Q: The target is a beta-lactamase-inhibitor-like PepSY-like domain-containing protein from Spirosoma, possibly a single domain of it: MKTYVIVSALLLGATFTDGSAQSASTNRVPRTVKTAFTNTYATARQVKWDREGKDWEVSFTLNGEKKSALFNPDGQQIELETEISVAKLPQSVRSYMDGQKKPIAEAAEITDAMGKRYYEAESGGKDYLFTAEGKPVKKIGQ

The starting nanobody, numbered sequentially along its chain, is: QVQLVESGGGLVQVGGSLRLSCVVSGSSFVFNPVGWYRQAPGKRREMVADIEAFGSTDYAGSVKGRFTISRDNAKKTSYLQMNNVKPEDTGVYYCRLGSGDGYWGQGTQVTVSS

The predicted pose of the binder on its target:
């Protein structure tokens, strides 16, 4: 089984607040990655690019939702993360966190390159990951 | 490069059934909603059904209860099952991947005959 090490901290530091840095980062993004992004997320707003190792992370707003996507240098999308309200987490996830006495401050839905869905709940500055069925996992792809 | 290919159109009798397929090439399928739209001659393209990446669906009022949208992420394919078809269902059916302008297929003709 391949373990995917995907940075779930996109929600904790997902957006640049510096407009100048965003413009410079956009100019350095490979054309193949920019084209893949604009063709897929054409109406995205508040677009901010970051380097993630060899990959490219883009944070954006689409239809009122805060999102981030990860692309490899060839323009293939690897991951999508969407911020959601805590109320939209599955009840199994909310019940698990409540049973652990960990109040949820932020929540996200994550889709990996194979189309598997995960949920992330943030409590006390730490991220907790779950499968779509609500089972705790340590990493995306387990 | 993302490409979409619709198939399964053709002639169908009023009250009959037809299943359309939209096969998508490229890695973007699993991350994005799929929409089905149709265009009758002389009319604007209109939404028929939409399915989110994780399966939530929405339908135009004119097709609710008769059409069903689905998706198969492993096959990168969306299906539109059309039941109890009516003459007003005649048109070219297109699939779309993504939001906004998105990616579009070339369309498949559905003709409902009496």
């Amino acid at each position: 089984m391949k373990t995917y090490v995907i940075v779930s901290a996109l929600l904790l530091g997902a957006t640049f607040t510096d407009g100048s840095a965003q413009s410079a980062s956009t100019n350095r993004v490979p054309r193949t990655v920019k084209t893949a992004f604009t063709n897929t997320y054409a109406t995205a707003r508040q677009v901010k690019w970051d380097r993630e190792g060899k990959d490219w992370e883009v944070s954006f707003t689409l239809n009122g939702e805060k999102k981030s996507a990860l692309f490899n240098p060839d323009g293939q999308q690897i991951e999508l993360e969407t911020e959601i309200s805590v109320a939209k987490l599955p009840q199994s996830v909310r019940s698990y966190m409540d049973g652990q006495k960990k109040p949820i401050a932020e929540a996200a839905e994550i889709t990996d390159a194979m189309g598997k869905r995960y949920y992330e709940a943030e409590s006390g500055g730490k991220d907790y990951l779950f499968t779509a069925e609500g089972k705790p996992v340590k990493k995306i792809g387990q | 490069q993302v490409q979409l290919v619709e198939s399964g159109g053709g002639l169908v009798q009023v009250g009959g059934s037809l299943r359309l397929s939209c096969v998508v090439s490229g890695s973007s399928f699993v991350f994005n909603p799929v929409g089905w739209y149709r265009q009758a001659p002389g009319k604007r393209r209109e939404m028929v059904a939409d399915i989110e990446a994780f399966g939530s669906t929405d339908y135009a009022g004119s097709v609710k209860g008769r059409f069903t949208i689905s998706r198969d992420n492993a096959k990168k394919t969306s299906y539109l099952q059309m039941n109890n078809v009516k003459p007003e269902d005649t048109g070219v059916y297109y699939c779309r991947l993504g939001s906004g302008d998105g990616y579009w297929g070339q369309g498949t003709q559905v003709t409902v005959s009496s």

A: All structures and outcomes discussed here are computed, and none is measured.

Q: What does F31Y, in the binder's CDR1, do in the first trial?

A: It is expected to hurt. Tyrosine adds a hydroxyl to the ring of Phe31, but neither this variant nor the starting design can be placed reliably on the target, so contacts cannot explain the result. The start remains the working design.

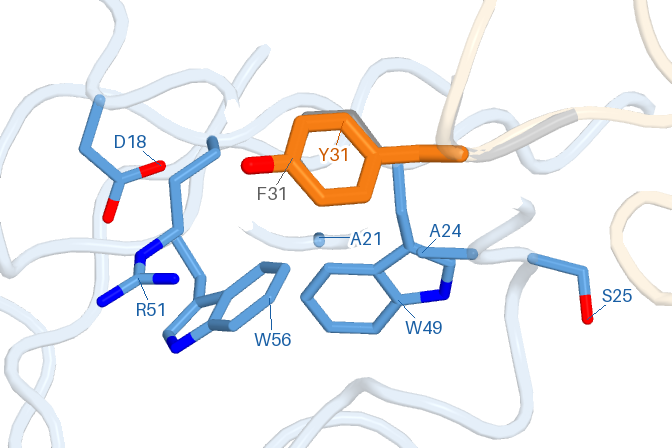
F31Y near target Trp49, Arg51 and Trp56, with the old binder laid onto the new pose, the old side chain gray, the new one orange and target residues blue. The close-ups each come from a single predicted structure, whose polar contacts are dashed; the text follows the consensus of the predictions, so the two can differ.

Q: What about S27R/F31I, both in CDR1?

A: The pair is computed to be unfavorable and is dropped. It adds a positive charge and trades an aromatic ring for a branched side chain. The binding mode is still uncertain, and the two effects cannot be separated.

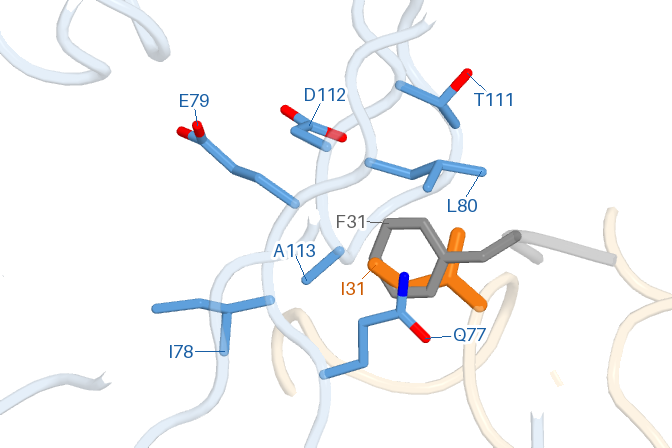
F31I with target Gln77, Ile78, Glu79, Leu80, Thr111 and Asp112.

Q: How does F54L in CDR2 fare?

A: Predicted binding is about the same. Leucine keeps the position hydrophobic without a ring, and neither version has a dependable placement. The working design keeps Phe54.

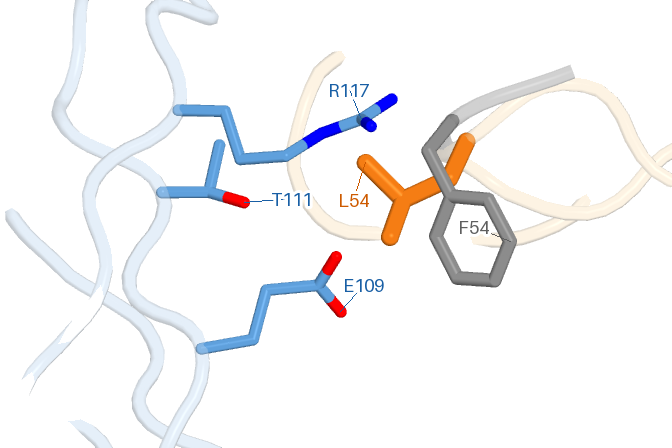
F54L with target Glu109, Thr111 and Arg117.

Q: And F31I/N32Q?

A: This variant is a poorer predicted binder and is set aside. The binder loses its ring at 31 and lengthens the amide side chain at 32, but there are no trustworthy contacts to show which matters.

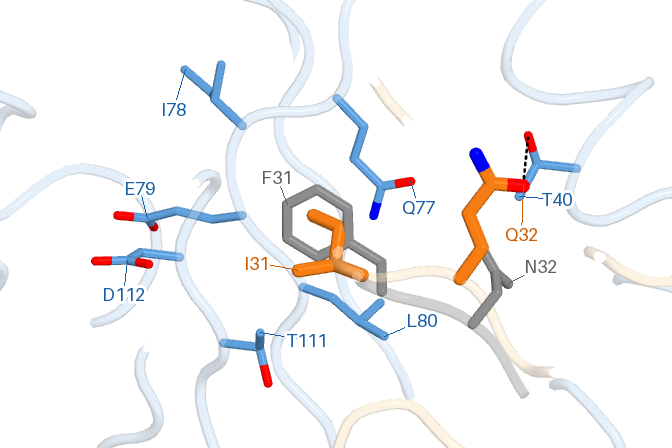
F31I/N32Q with target Thr40, Gln77, Leu80 and Asp112.

Q: What happens with S28Y in CDR1?

A: The substitution is expected to hurt, so Ser28 stays. A bulky ring replaces a small polar side chain, though the model is too uncertain to say whether bulk is the problem.

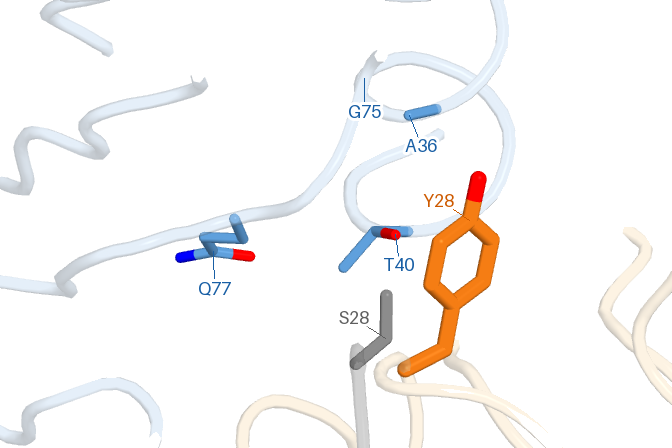
S28Y with target Ala36, Thr40, Gly75 and Gln77.

Q: What does S27H/F31H do?

A: It is computed to be unfavorable and is not kept. Histidine is larger than the binder's Ser27 and more polar than its Phe31. With the complex still unresolved, neither can be singled out.

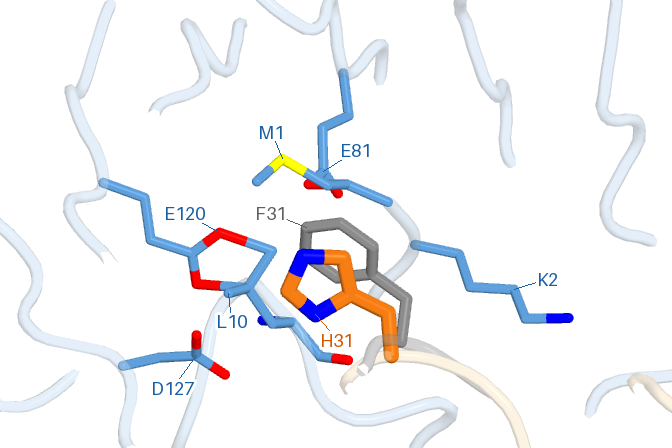
F31H near target Glu81, Glu120 and Asp127, with the old binder laid onto the new pose.

Q: How about F31L/Y103R, spanning CDR1 and CDR3?

A: The result is a poorer predicted binder, and the working design is unchanged. Both positions give up aromatic rings and 103 gains a charge, again with no reliable interface to interpret.

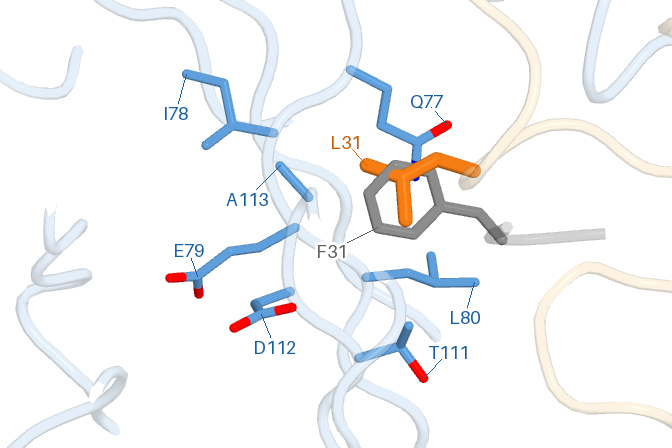
F31L with target Gln77, Ile78, Glu79, Leu80 and Ala113.

Q: And F31L alone?

A: By itself, it is also expected to hurt and is dropped. Leucine is hydrophobic too, which hints that the size or flat shape of the binder's Phe31 matters, but the uncertain placement cannot confirm that.

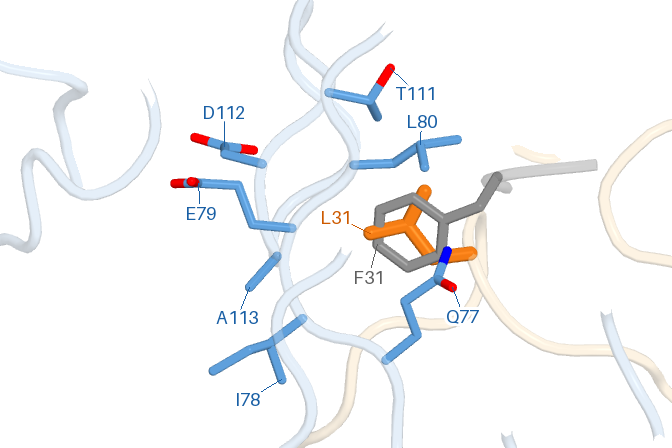
F31L with target Ile78, Leu80, Thr111 and Asp112.

Q: What comes of N32E/F54W?

A: Together they are computed to be unfavorable, so neither is carried forward. CDR1 gains a negative charge and CDR2 a larger ring. No credible binding mode emerges, and either could be responsible.

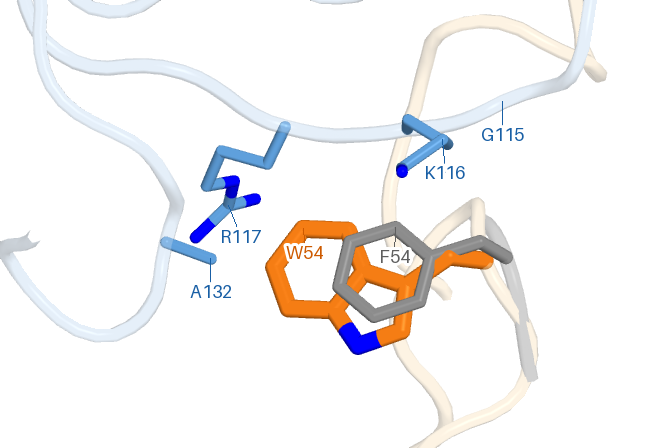
F54W near target Gly115, Lys116, Arg117 and Ala132, with the old binder laid onto the new pose.

Q: What does A53P in CDR2 do?

A: It is expected to help and enters the working design. The nanobody now has a reliable modelled position on the target, yet Pro53 makes no persistent contact there. Proline restricts the backbone, so it may hold CDR2 in a useful shape. That is an inference, as direct contacts do not explain the gain.

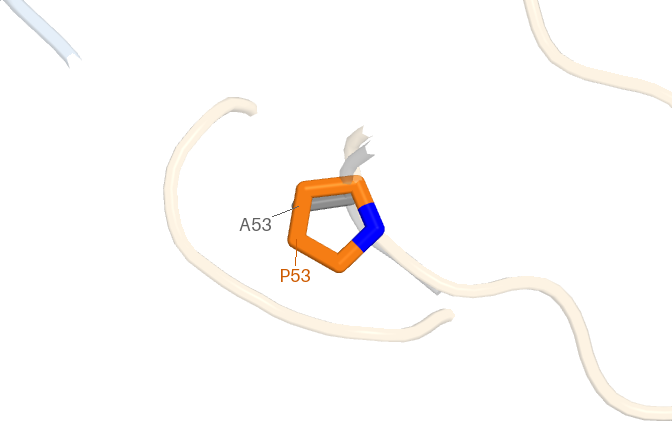
A53P, with no target residue close enough to be drawn.

Q: With Pro53 in place, how does F31L fare?

A: It is computed to be strongly unfavorable. In the working design, the binder's Phe31 lies against target Gln77, Ile78, Glu79 and Leu80, and also Thr111 and Asp112 on another strand. With leucine, the complex is no longer predicted with confidence. A broad, flat ring probably bridges these stretches in a way the smaller side chain cannot, so Phe31 stays.

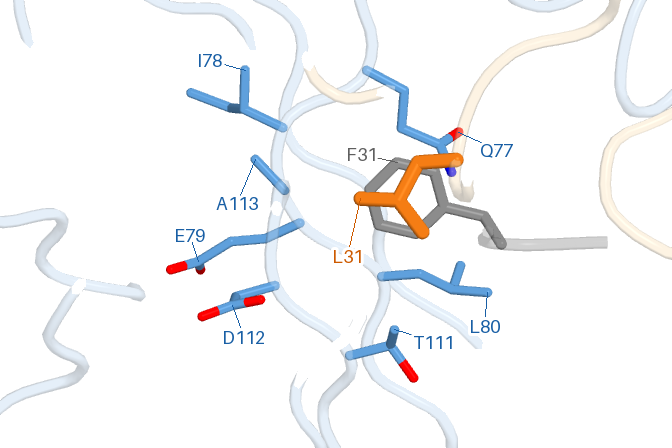
F31L with target Gln77, Ile78, Glu79, Leu80, Thr111 and Asp112.

Q: What about S99V/Y103N in CDR3?

A: This is a better predicted binder, and both substitutions join the working design. The binder's Ser99 only grazes target Thr40, Thr43, Leu62 and Asn63, whereas Val99 rests against Leu62, a natural hydrophobic partner. Binder Tyr103 hydrogen-bonds to and leans on Asn39 in a target helix, while Asn103 keeps only a hydrogen bond to that residue's backbone. The valine contact is a plausible source of the gain, but neither substitution is isolated.

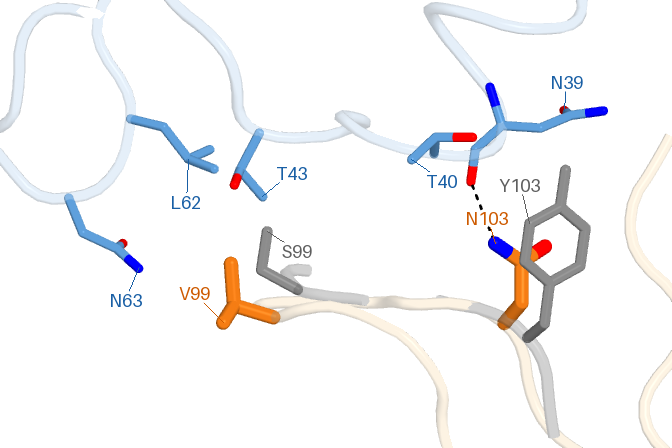
S99V/Y103N with target Asn39, Thr40, Thr43, Leu62 and Asn63.

Q: How does D58N/V99F compare?

A: It is computed to be roughly neutral and is not adopted. Binder position 58, in CDR2, has no lasting target contact as either acid or amide. Phe99 meets target Leu62 just as Val99 does, so the larger side chain seems to add little, unless the two substitutions offset each other.

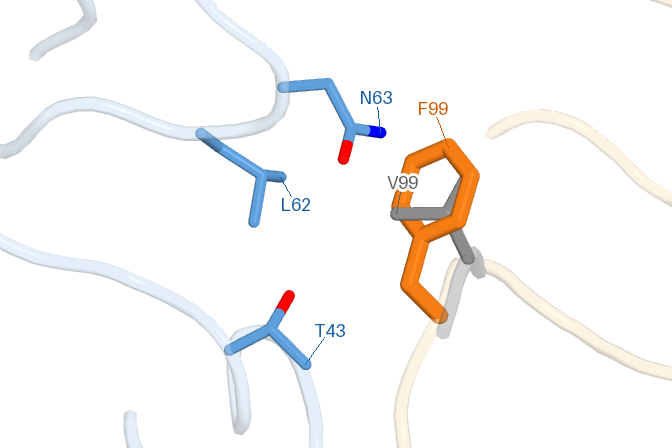
V99F with target Thr43, Leu62 and Asn63.

Q: What does F54W do on its own in this background?

A: It is computed to be favorable and is carried forward. The binder's Phe54 sits against target Glu109, Thr111 and Arg117, and Trp54 keeps Glu109 and Arg117 while leaving Thr111. The wider indole may better cover those long side chains, and aromatic rings often pair well with arginine.

Contacts also shift elsewhere. Binder Val2 now touches target Thr40, and binder Ser28 hydrogen-bonds to Thr40 and Gln77. Binder Val30 loses contact with target Gly115, and binder Asn103 loses its bond to the Asn39 backbone. The gain may therefore reflect a reseating of the whole nanobody. The earlier trial with Trp54 included Glu32 and lacked Pro53, so it does not test the same thing.

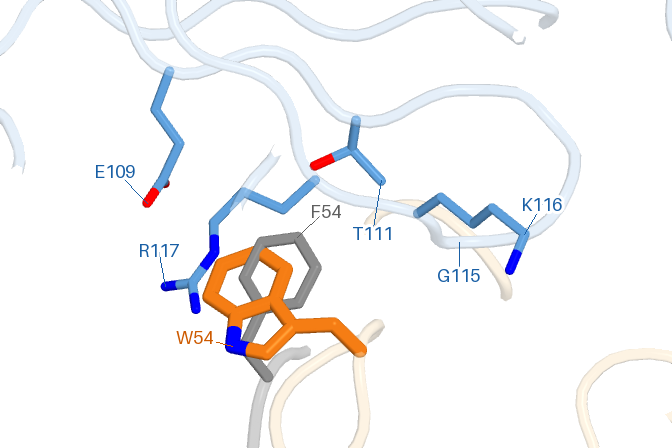
F54W with target Glu109, Thr111, Gly115, Lys116 and Arg117.

Q: What is the effect of D101L in CDR3?

A: It is expected to hurt, and Asp101 is retained. The binder's aspartate only brushes target Thr43, while leucine reaches target Leu62. That looks like a good hydrophobic match, so the contacts do not explain the loss. Aspartate may suit the loop's shape or its exposure to water.

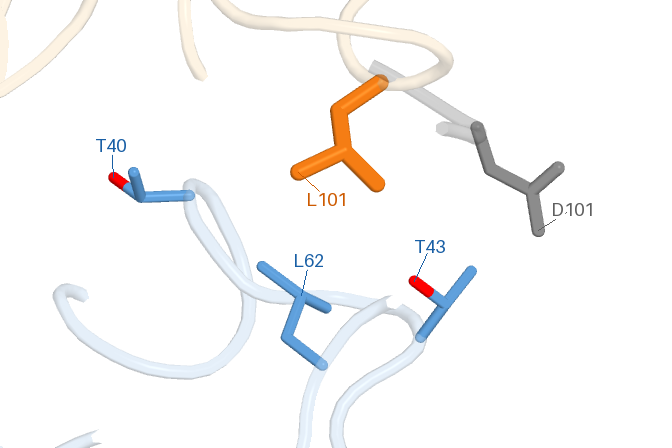
D101L with target Thr40, Thr43 and Leu62.

Q: And F31H?

A: The variant is a much poorer predicted binder and is discarded. The binder's Phe31 covers target Gln77 through Leu80 and Thr111 through Ala113, but with histidine the nanobody has no dependable placement. Being flat and aromatic is evidently not enough. Taken with the tyrosine and leucine results, this suggests that the site prefers a full-sized ring with no polar group.

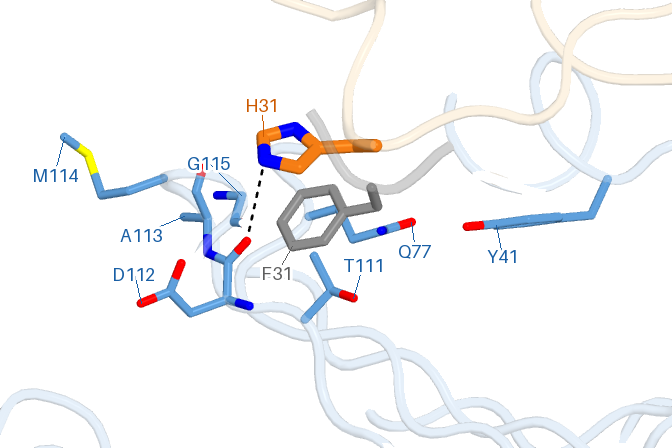
F31H with target Tyr41, Gln77, Thr111, Asp112 and Ala113.

Q: What happens next door with N32D?

A: It is expected to hurt a great deal, so Asn32 stays. The binder's asparagine hydrogen-bonds to Tyr41 in a target loop, and with aspartate the modelled complex becomes unreliable. Aspartate is similar in size, but it lacks the amide's hydrogen-bond donor and brings a negative charge. That charge may be unwelcome beside Phe31, which contacts the acidic target residues Glu79 and Asp112.

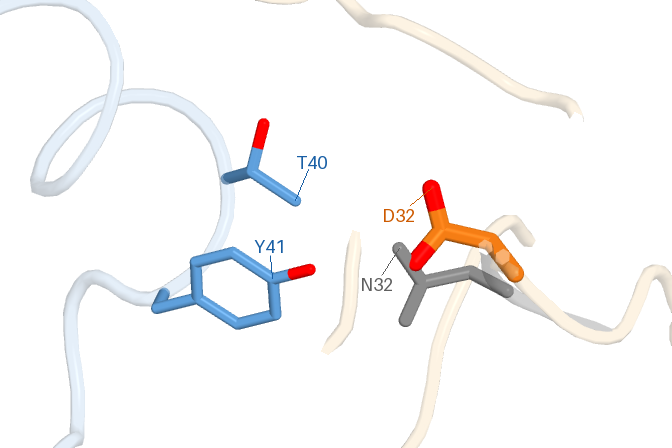
N32D with target Thr40 and Tyr41, the variant laid onto the earlier design's pose.

Q: How does P33R/N103Y, in CDR1 and CDR3, fare?

A: The pair is computed to be favorable and becomes part of the working design. Neither Pro33 nor Arg33 holds a contact with the target. The binder's Asn103 by now hydrogen-bonds to the backbone of target Thr40, and the restored Tyr103 keeps that bond while also resting on Thr40. Elsewhere, the backbone of binder Gly100 gains a hydrogen bond to target Asn63.

The bond from binder Asn32 to target Tyr41 disappears, which suggests that losing it is not the whole reason N32D fares badly. The tyrosine's added contact may help, as may a change in CDR1 shape without proline, but the credit cannot be divided.

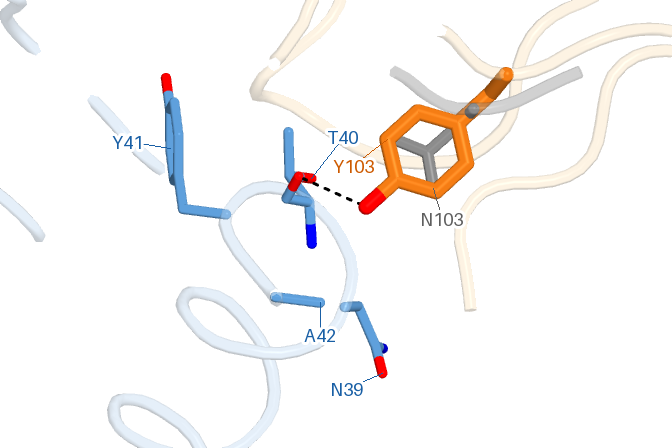
N103Y with target Asn39, Thr40, Tyr41 and Ala42.

Q: Which design is best overall?

A: It is the one carrying P33R/A53P/F54W/S99V, with position 103 back to its original tyrosine. It is a far better predicted binder than the start, and its interface is modelled with confidence.

Its sequence is: QVQLVESGGGLVQVGGSLRLSCVVSGSSFVFNRVGWYRQAPGKRREMVADIEPWGSTDYAGSVKGRFTISRDNAKKTSYLQMNNVKPEDTGVYYCRLGVGDGYWGQGTQVTVSS

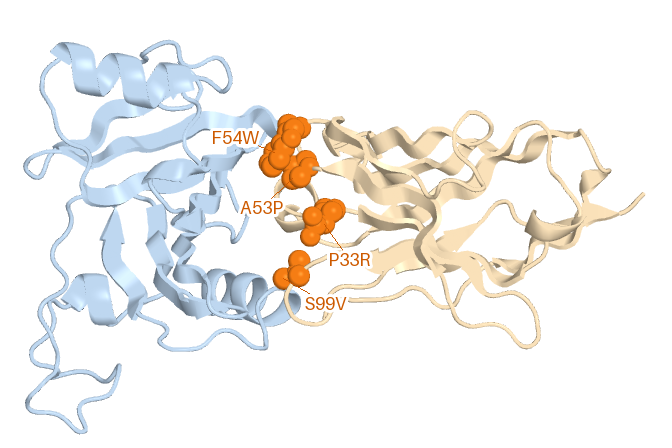
The whole final complex, with the target pale blue, the binder pale orange and side chains that differ from the start as orange spheres.

Q: What does this target want from a binder?

A: The predictions favor, above all, phenylalanine at binder position 31, spanning target Gln77 to Leu80 and Thr111 to Ala113. Around it, binder Val30 meets target Ala113 and Met114, and framework Asn73 hydrogen-bonds to the Met114 backbone. Small polar residues fit earlier in CDR1, where Ser27 touches target Gln76 and bonds to the Gln77 backbone, and Ser28 bonds to target Thr40 and Gln77.

In CDR2, they favor proline at 53, apparently for shape, and a large aromatic at 54. Trp54 lies against target Glu109 and Arg117 and forms a backbone hydrogen bond with target Gly115.

The target's helix at Asn39 and Thr40 is the other focus. The backbones of binder Gln1 and Val2 bond to Asn39, while Val2, Val99 and Tyr103 gather on Thr40. Val99 also reaches target Tyr41, and binder Gly100 bonds to target Asn63. A compact hydrophobic residue at 99 and tyrosine at 103 suit this patch, although both, like Arg33, are supported only by paired substitutions.

The predictions argue against replacing the binder's Phe31, and against an acid at 32, tyrosine at 28 or leucine at 101, even though that leucine makes a new hydrophobic contact.